The target is a colicin D immunity protein domain-containing protein from Halovivax.

Target sequence: MSETELTRKYLELIREFIGGEMTAPEFERQYLDEFKSDRGNFPSGDAFDPYHQLFVAVDAYCSDPELRDEYDIDETELRETAAETKAQMEQRLETITGEAEDIH

Starting minibinder sequence: SIDLRFFDFDYLRLRREVRILNKSGIKVSPDVIAFLDNPDLKNKMLSVLRENADASPEKIIEKLKEKLPDYEDLHDDIFRRIVEGLYEQ

Predicted complex (target, then binder):
Amino acid sequence: MSETELTRKYLELIREFIGGEMTAPEFERQYLDEFKSDRGNFPSGDAFDPYHQLFVAVDAYCSDPELRDEYDIDETELRETAAETKAQMEQRLETITGEAEDIH
Amino acid sequence: SIDLRFFDFDYLRLRREVRILNKSGIKVSPDVIAFLDNPDLKNKMLSVLRENADASPEKIIEKLKEKLPDYEDLHDDIFRRIVEGLYEQ
């Protein structure tokens, strides 16, 4: 899988989450599944950082307030990290392809 | 060899599983929970893995036992799960 294909796949997931088509628990499940299955496909160097950043946030996300402790994050924080990660991946995609990424 | 970029997946997901079990009423040893929540231990594990990235899983486990100051037998399963997870791909 090329880095372009990988980046577009993750952007699609993130956009579905930010756009409200996917709930936070659904996003958590799908992100973790994709991240595990993509072991070996990730780019080297700084280009890996956005994927890792979002994994850390997804791992820390706890949807059940009764189970959530001081080290967990809620949906608001997850959405903030997802938005930051989206911007980073869009910038990376533009760098790889030489084209401006569509803002949607 | 091992892919250290995936270390956080193995480590953090194991820690999450243990914390969820404990919060749900299934007894987990407090020492296991404290070990997994200790960032100094995480960093020491990473240091050993970086220095031994080309070694076998068993050699890495030997080095982890040697370098971690508070090693106990209960940690052996934790190390084995994390290290072996790094080689499964």
């Amino acid at each position: 899988m090329s880095e372009t294909e990988l980046t577009r796949k993750y952007l699609e997931l993130i956009r579905e989450f930010i756009g409200g088509e996917m709930t936070a628990p659904e996003f958590e499940r799908q992100y973790l599944d994709e991240f595990k299955s993509d072991r070996g496909n990730f780019p080297s160097g700084d280009a890996f950082d956005p994927y890792h950043q979002l994994f850390v946030a997804v791992d820390a996300y706890c949807s059940d307030p009764e189970l959530r402790d001081e080290y967990d994050i809620d949906e608001t924080e997850l959405r903030e990290t997802a938005a930051e990660t989206k911007a980073q991946m869009e910038q990376r995609l533009e760098t790889i392809t030489g084209e401006a990424e569509d803002i949607h | 060899s091992i892919d250290l970029r995936f270390f956080d997946f193995d480590y953090l997901r194991l820690r999450r599983e243990v914390r969820i079990l404990n919060k749900s009423g299934i007894k987990v040893s407090p020492d296991v929970i404290a070990f997994l929540d200790n960032p100094d231990l995480k960093n020491k594990m990473l240091s050993v893995l970086r220095e031994n990235a080309d070694a076998s899983p068993e050699k890495i486990i030997e080095k982890l036992k040697e370098k971690l100051p508070d090693y106990e037998d209960l940690h052996d399963d934790i190390f084995r799960r994390i290290v072996e997870g790094l080689y499964e791909q």

All structures and effects described here come from computation, and none has been measured in an experiment.

## Design 1: position 9

Mutating phenylalanine 9 to leucine, in the binder's first helix, is predicted to reduce binding relative to the starting sequence, which is our working design. Neither can be placed reliably on the target, so there are no contacts to compare. Leucine is still hydrophobic but is smaller and has no ring, which suggests that hydrophobicity alone is not enough here. Phe9 stays.

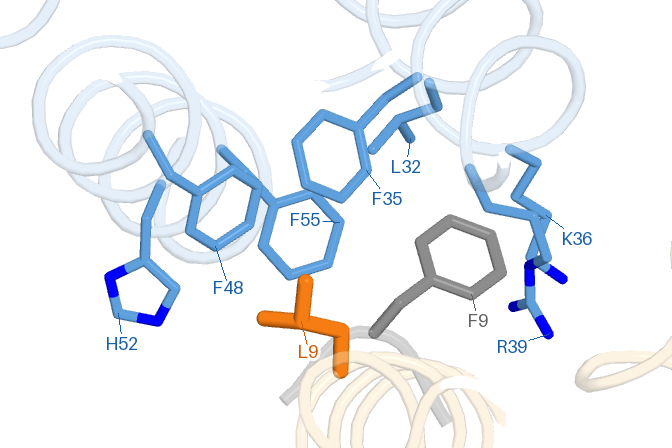
Phenylalanine 9 to leucine, with the old side chain in gray, the new one in orange, and target residues including Phe35, Lys36 and Phe55 in blue. Throughout, dashed lines are the polar contacts of just the one model drawn; some don't hold up in repeat predictions, and the text doesn't count them.

## Design 2: position 12

After mutation of leucine 12 to isoleucine, also in helix 1, the binder is expected to hold the target more loosely than the working design does. Its placement remains uncertain. Isoleucine is the same size as leucine but branches next to the backbone, a shape that may suit this helical position less well. Leu12 stays.

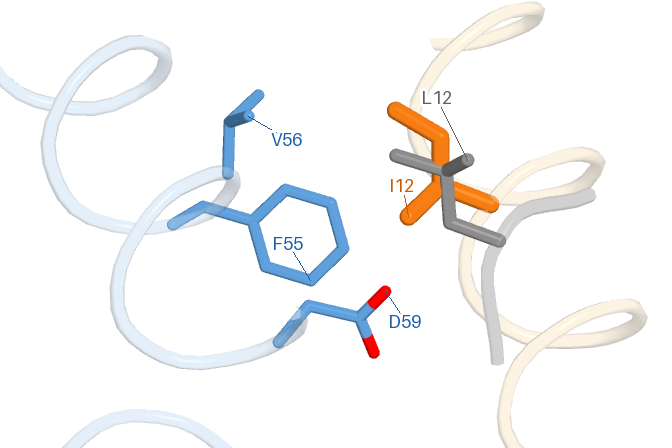
Leucine 12 to isoleucine, with target Phe55, Val56 and Asp59.

## Design 3: position 9

The prediction is that phenylalanine 9 to tyrosine leaves binding about unchanged. There are no dependable contacts to read, but the comparison with leucine is useful: tyrosine keeps the aromatic ring, so the ring is plausibly what matters. The added hydroxyl brings no evident benefit, and the binder keeps Phe9.

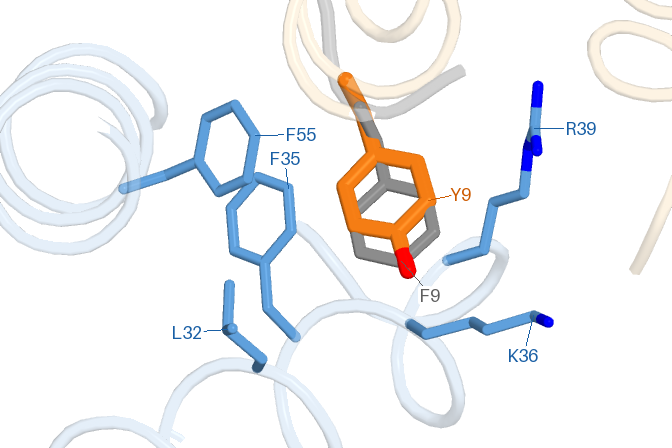
Phenylalanine 9 to tyrosine, with target Leu32, Phe35, Lys36, Arg39 and Phe55.

## Design 4: positions 6, 8 and 9

Introducing phenylalanine 6 to threonine, aspartate 8 to glutamine and phenylalanine 9 to tyrosine together lowers predicted binding, and the set is dropped. Tyr9 is tolerated alone, so suspicion falls on the binder's lost ring at loop position 6 or its longer, uncharged side chain at helix position 8. With no trustworthy complex, these cannot be told apart.

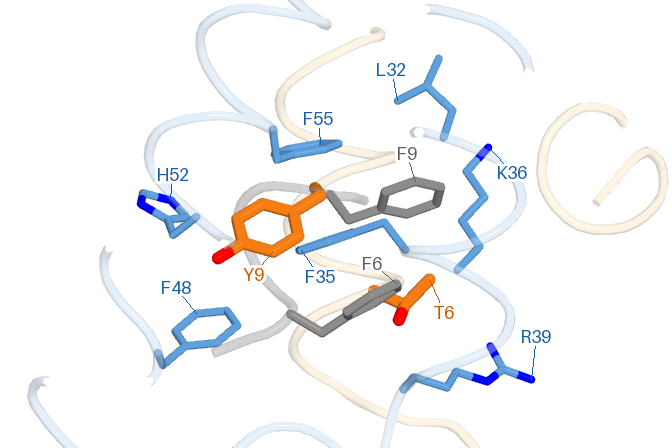
Phenylalanine 9 to tyrosine and phenylalanine 6 to threonine, with target residues including Phe35, Arg39, Phe48 and Phe55.

## Design 5: position 86

Changing leucine 86 to phenylalanine, in the binder's fifth helix, does essentially nothing to computed binding. A larger hydrophobic side chain seems acceptable, though the complex is too uncertain to show why. The working design keeps Leu86.

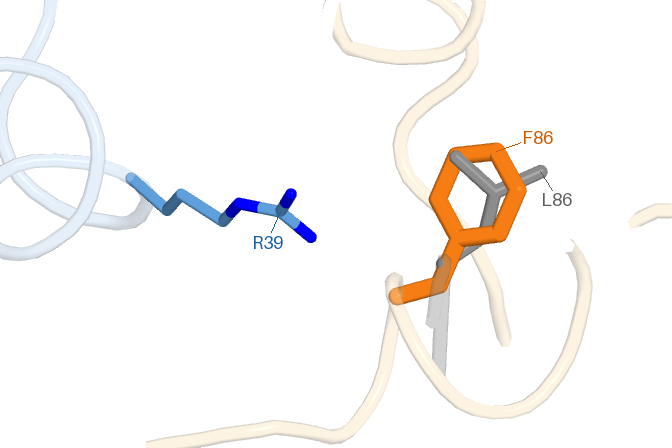
Leucine 86 to phenylalanine, with target Arg39.

## Design 6: positions 5, 9 and 23

With the mutations arginine 5 to tryptophan, phenylalanine 9 to leucine and lysine 23 to leucine, the modelled grip on the target is looser than the working design's. The binder gives up positive charges in its opening loop and first helix, and takes on Leu9, already unfavorable alone. No reliable contacts apportion the loss, and none of the three is kept.

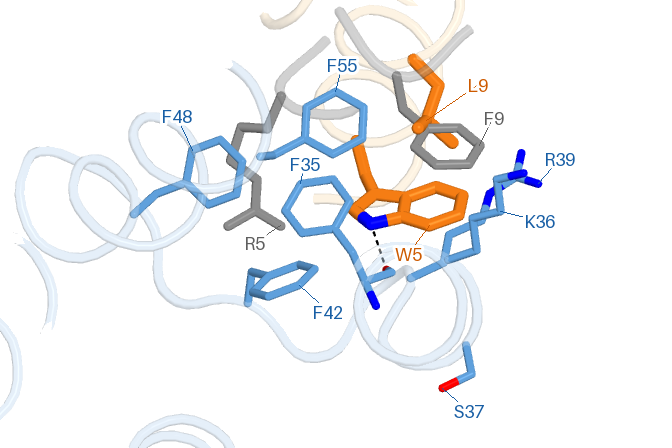
Arginine 5 to tryptophan and phenylalanine 9 to leucine, with target residues including Phe35, Phe42, Phe48 and Phe55.

## Design 7: position 16

The expectation is that arginine 16 to histidine, in the binder's first helix, leaves binding much as it is. Histidine is shorter and mostly uncharged, so the arginine's charge may be contributing little. Neither version settles into a dependable position on the target, and Arg16 stays.

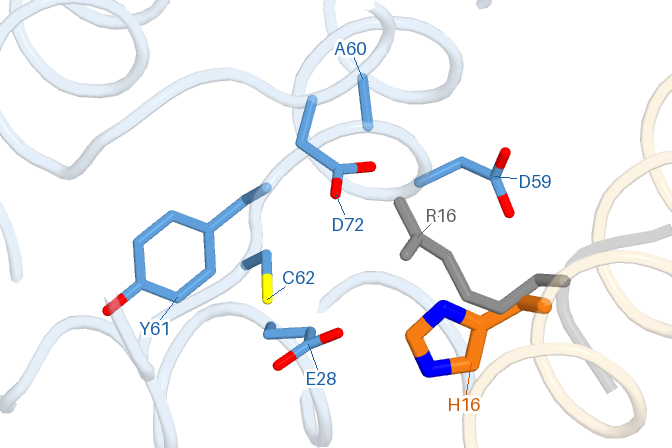
Arginine 16 to histidine, with target residues including Glu28, Asp59, Tyr61 and Asp72.

## Design 8: position 86

Introducing leucine 86 to methionine is predicted to leave binding intact, again without interpretable contacts. Branched, aromatic and flexible hydrophobic side chains now fare alike at this binder position, suggesting that exact shape matters little. The mutation is not carried forward.

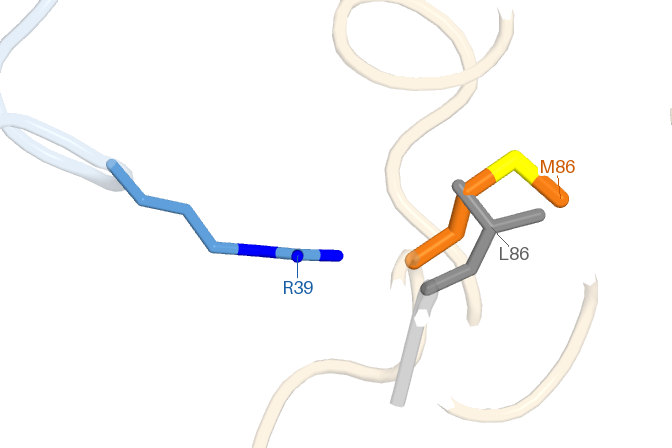
Leucine 86 to methionine, with target Arg39.

## Design 9: position 5

The computed effect of arginine 5 to threonine is to reduce binding, so Arg5 stays in the binder's opening loop. The target is rich in acidic residues, and a long, positive side chain may serve better than a short, neutral one. That is an inference from chemistry, since the binding geometry is unresolved.

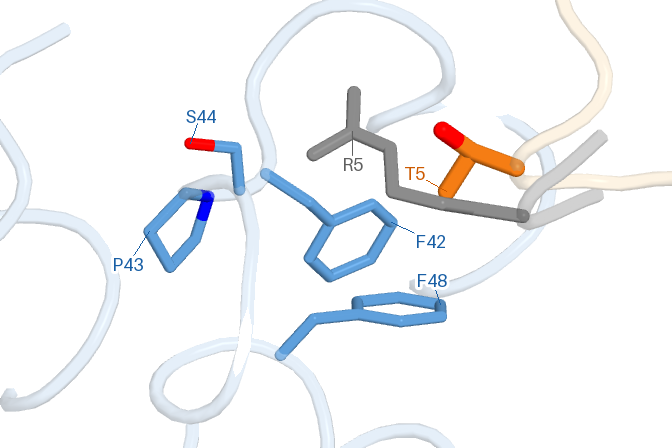
Arginine 5 to threonine, with target Phe42, Pro43, Ser44 and Phe48.

## Design 10: position 8

After mutation of aspartate 8 to serine, the binder is expected to hold on about as tightly as the working design. The complex is still uncertain, but a negative charge appears dispensable here when another short, polar side chain takes its place. Asp8 is retained.

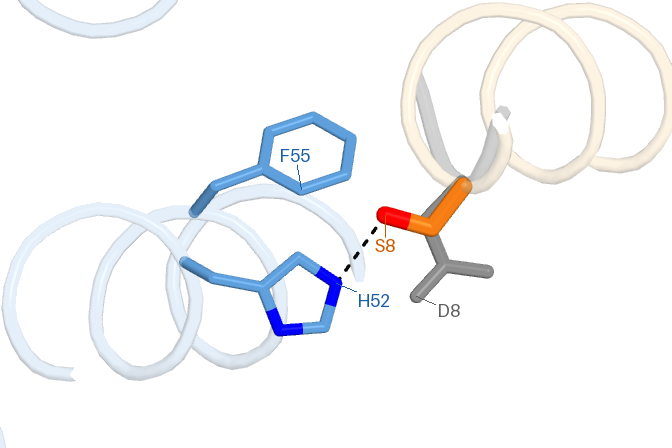
Aspartate 8 to serine, with target His52 and Phe55.

## Design 11: position 16

The prediction for arginine 16 to tyrosine is little change in binding. As with histidine, trading the binder's charged side chain for a ring neither helps nor hurts, and there are no firm contacts to explain why. The working design is unchanged.

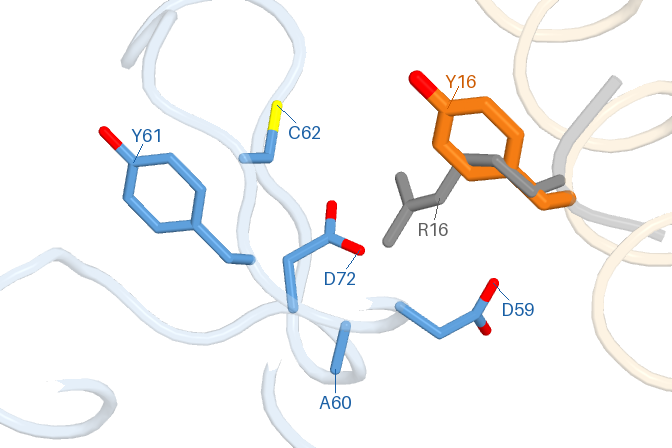
Arginine 16 to tyrosine, with target residues including Asp59, Tyr61 and Asp72.

## Design 12: position 8

Introducing aspartate 8 to glycine lowers modelled binding, and the binder keeps Asp8. Lost charge is an unlikely cause, because serine is tolerated. Glycine has no side chain to form hydrogen bonds, and its flexibility tends to destabilize helices. Either could matter, though the unresolved complex confirms neither.

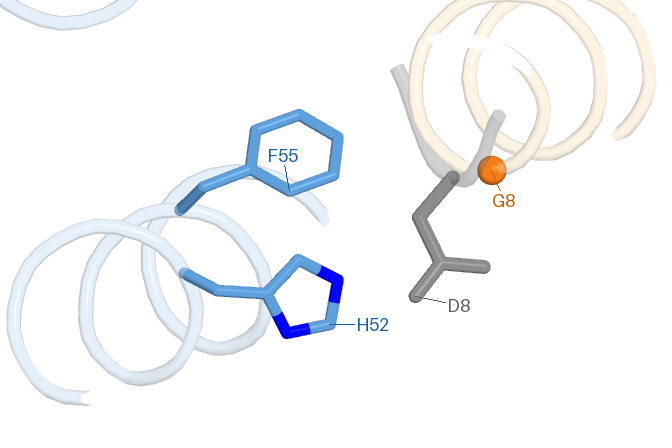
Aspartate 8 to glycine, with target His52 and Phe55.

## Design 13: position 16

Mutating arginine 16 to lysine improves predicted binding, and this becomes the working design. With arginine the binder has no reliable placement, but with lysine its contacts can be read. Lys16 forms a salt bridge with target Asp72 and hydrogen bonds to the backbone of target Asp59 and Tyr61.

Lysine's compact, charged tip can donate hydrogen bonds in three directions. It probably fits among these oxygen atoms in a way that arginine's broad, flat end and the rings of histidine and tyrosine cannot. Residues of equal charge are not always interchangeable.

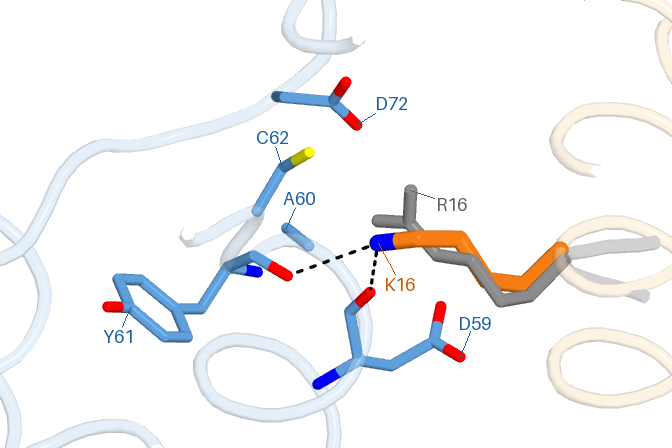
Arginine 16 to lysine, with target Asp59, Ala60, Tyr61, Cys62 and Asp72.

## Design 14: position 12

After mutation of leucine 12 to phenylalanine, the binder's predicted hold is about as tight as the working design's. Both side chains rest against target Phe55, so the ring seems to do a job that leucine already does. Elsewhere, binder Arg19 loses its salt bridge with target Asp69. Leu12 stays.

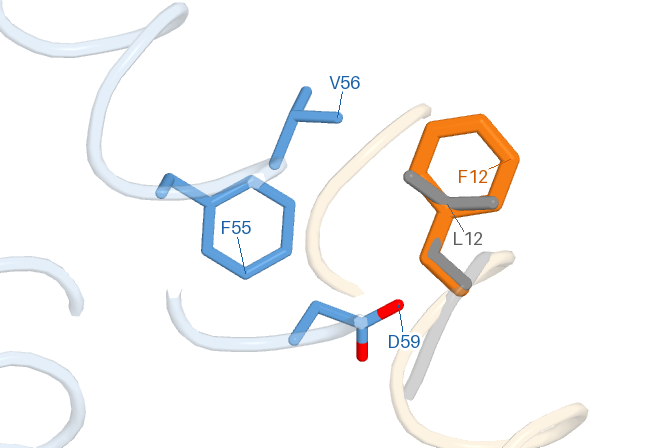
Leucine 12 to phenylalanine, with target Phe55, Val56 and Asp59.

## Design 15: position 10

The prediction is that aspartate 10 to tyrosine, in the binder's first helix, greatly strengthens binding, and it joins the working design. Asp10 forms a salt bridge with target Arg39, whereas Tyr10 makes a hydrogen bond to it. The same arginine gains a hydrogen bond to the backbone of binder Leu86, while binder Lys23 loses its packing against target Leu67.

Giving up a salt bridge can evidently pay. One plausible reading is that the longer, neutral tyrosine holds target Arg39 where it can also reach helix 5, tying two parts of the binder to one target residue.

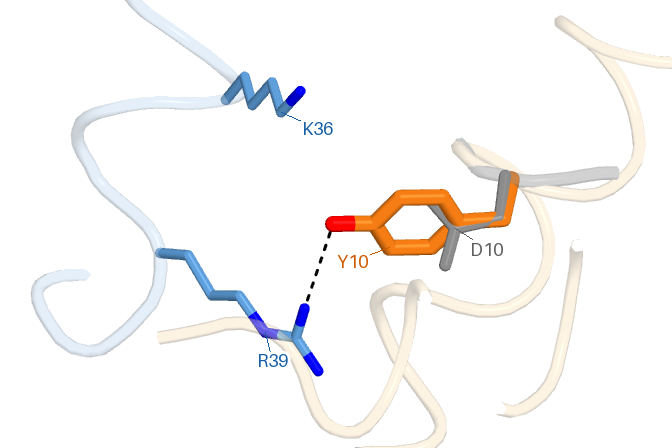
Aspartate 10 to tyrosine, with target Lys36 and Arg39.

## Design 16: positions 22, 37 and 77

Introducing asparagine 22 to lysine, aspartate 37 to leucine and aspartate 77 to valine raises computed binding, and all three are carried forward. In the binder's second helix, Asp37 has no lasting contact with the target, but Leu37 lies against target Tyr71. Binder Lys23 also regains its packing against target Leu67. Binder positions 22, in helix 1, and 77, in helix 5, make no consistent contact before or after.

A hydrophobic side chain meeting an aromatic ring is the most visible explanation, but Leu37 is not tested alone. Each mutation also shifts the binder's charge in the positive direction, which may suit this acidic target.

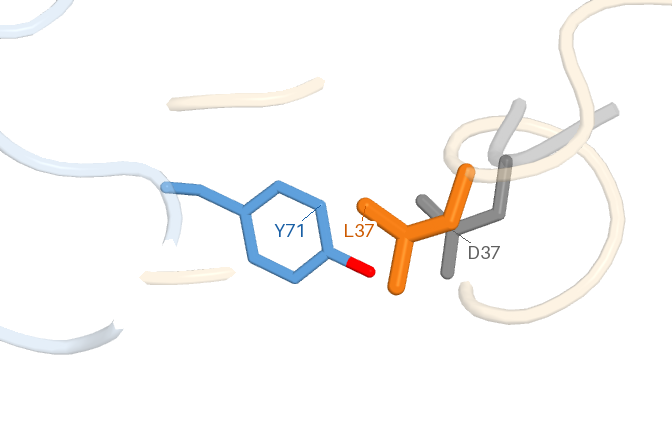
Aspartate 37 to leucine, with target Tyr71.

## Design 17: position 50

Changing arginine 50 to glutamate, in the binder's third helix, does essentially nothing to predicted binding and is not kept. Neither side chain engages the target in a lasting way. Tolerance of a full charge reversal suggests that where a charge sits matters more than the binder's total.

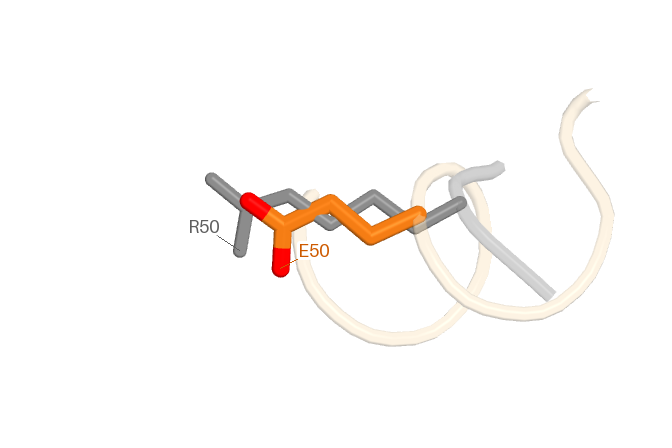
Arginine 50 to glutamate, with no target residue near enough to be drawn.

## Design 18: position 20

After mutation of isoleucine 20 to leucine, the binder is expected to hold the target about as tightly as before. The position belongs to helix 1, but neither residue makes a persistent target contact. Neighbors along a helix point in different directions, so even a binding helix has positions outside the interface. Ile20 stays.

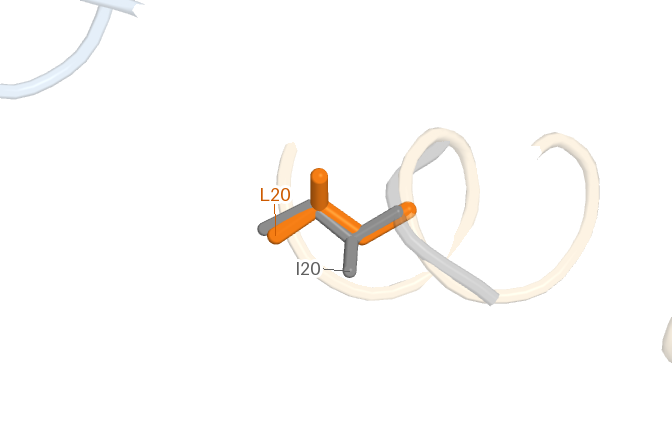
Isoleucine 20 to leucine, with no target residue close enough to show.

## Design 19: positions 20, 44 and 55

The expectation is that isoleucine 20 to leucine, lysine 44 to arginine and alanine 55 to leucine together leave binding about unchanged. These binder positions lie in helix 1, helix 3 and a loop, respectively. None keeps up a contact with the target in either form, which probably explains the result, and the set is dropped.

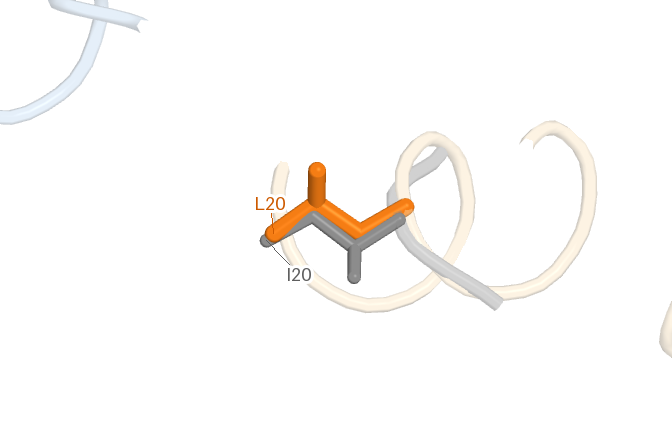
Isoleucine 20 to leucine in the triple mutant, with no target residue near enough to be drawn.

## What the target wants

The best design overall is design 16, which carries Tyr10, Lys16, Lys22, Leu37 and Val77. Its predicted binding is far better than the starting sequence's, and its interface is modelled with confidence.

Final sequence: SIDLRFFDFYYLRLRKEVRILKKSGIKVSPDVIAFLLNPDLKNKMLSVLRENADASPEKIIEKLKEKLPDYEDLHDVIFRRIVEGLYEQ

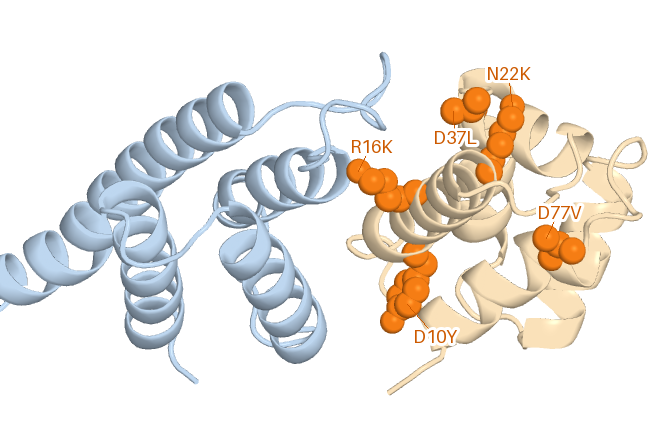
The whole final complex, with the target in pale blue, the binder in pale orange, and the side chains that differ from the start as orange spheres.

The predictions favor an interface carried by the binder's opening loop and first helix, with hydrophobic side chains covering the target's phenylalanines. Binder Phe6 lies against target Phe35, Arg39 and Phe42, and binder Phe9 against target Phe35, Lys36 and Phe55. Position 9 appears to need an aromatic ring, while position 12 accepts leucine or phenylalanine against target Phe55. Binder Arg5 reaches the backbone of target Pro43 and leans on target Phe48. Position 8, where aspartate hydrogen bonds to target His52, seems suited to a short, polar residue.

Farther along the helix, the predictions favor positive side chains facing the target's aspartates. Binder Arg13 pairs with target Asp59, and binder Arg19 and Lys23 with target Asp69 and Asp72, though none of these three is tested alone. At position 16, lysine is preferred to arginine, histidine and tyrosine. Binder Leu37 adds a hydrophobic contact with target Tyr71, of uncertain individual worth.

Target Arg39 is modelled as better served by tyrosine than aspartate at binder position 10, along with backbone hydrogen bonds from binder Gly85, Leu86 and Glu88. The last of these also forms a salt bridge with target Lys36.

The predictions argue against threonine at binder position 5, glycine at 8, leucine at 9 and isoleucine at 12, although those comparisons come from designs whose placement is uncertain. They give little reason to vary positions 20, 44, 50 and 55, which lie outside the interface.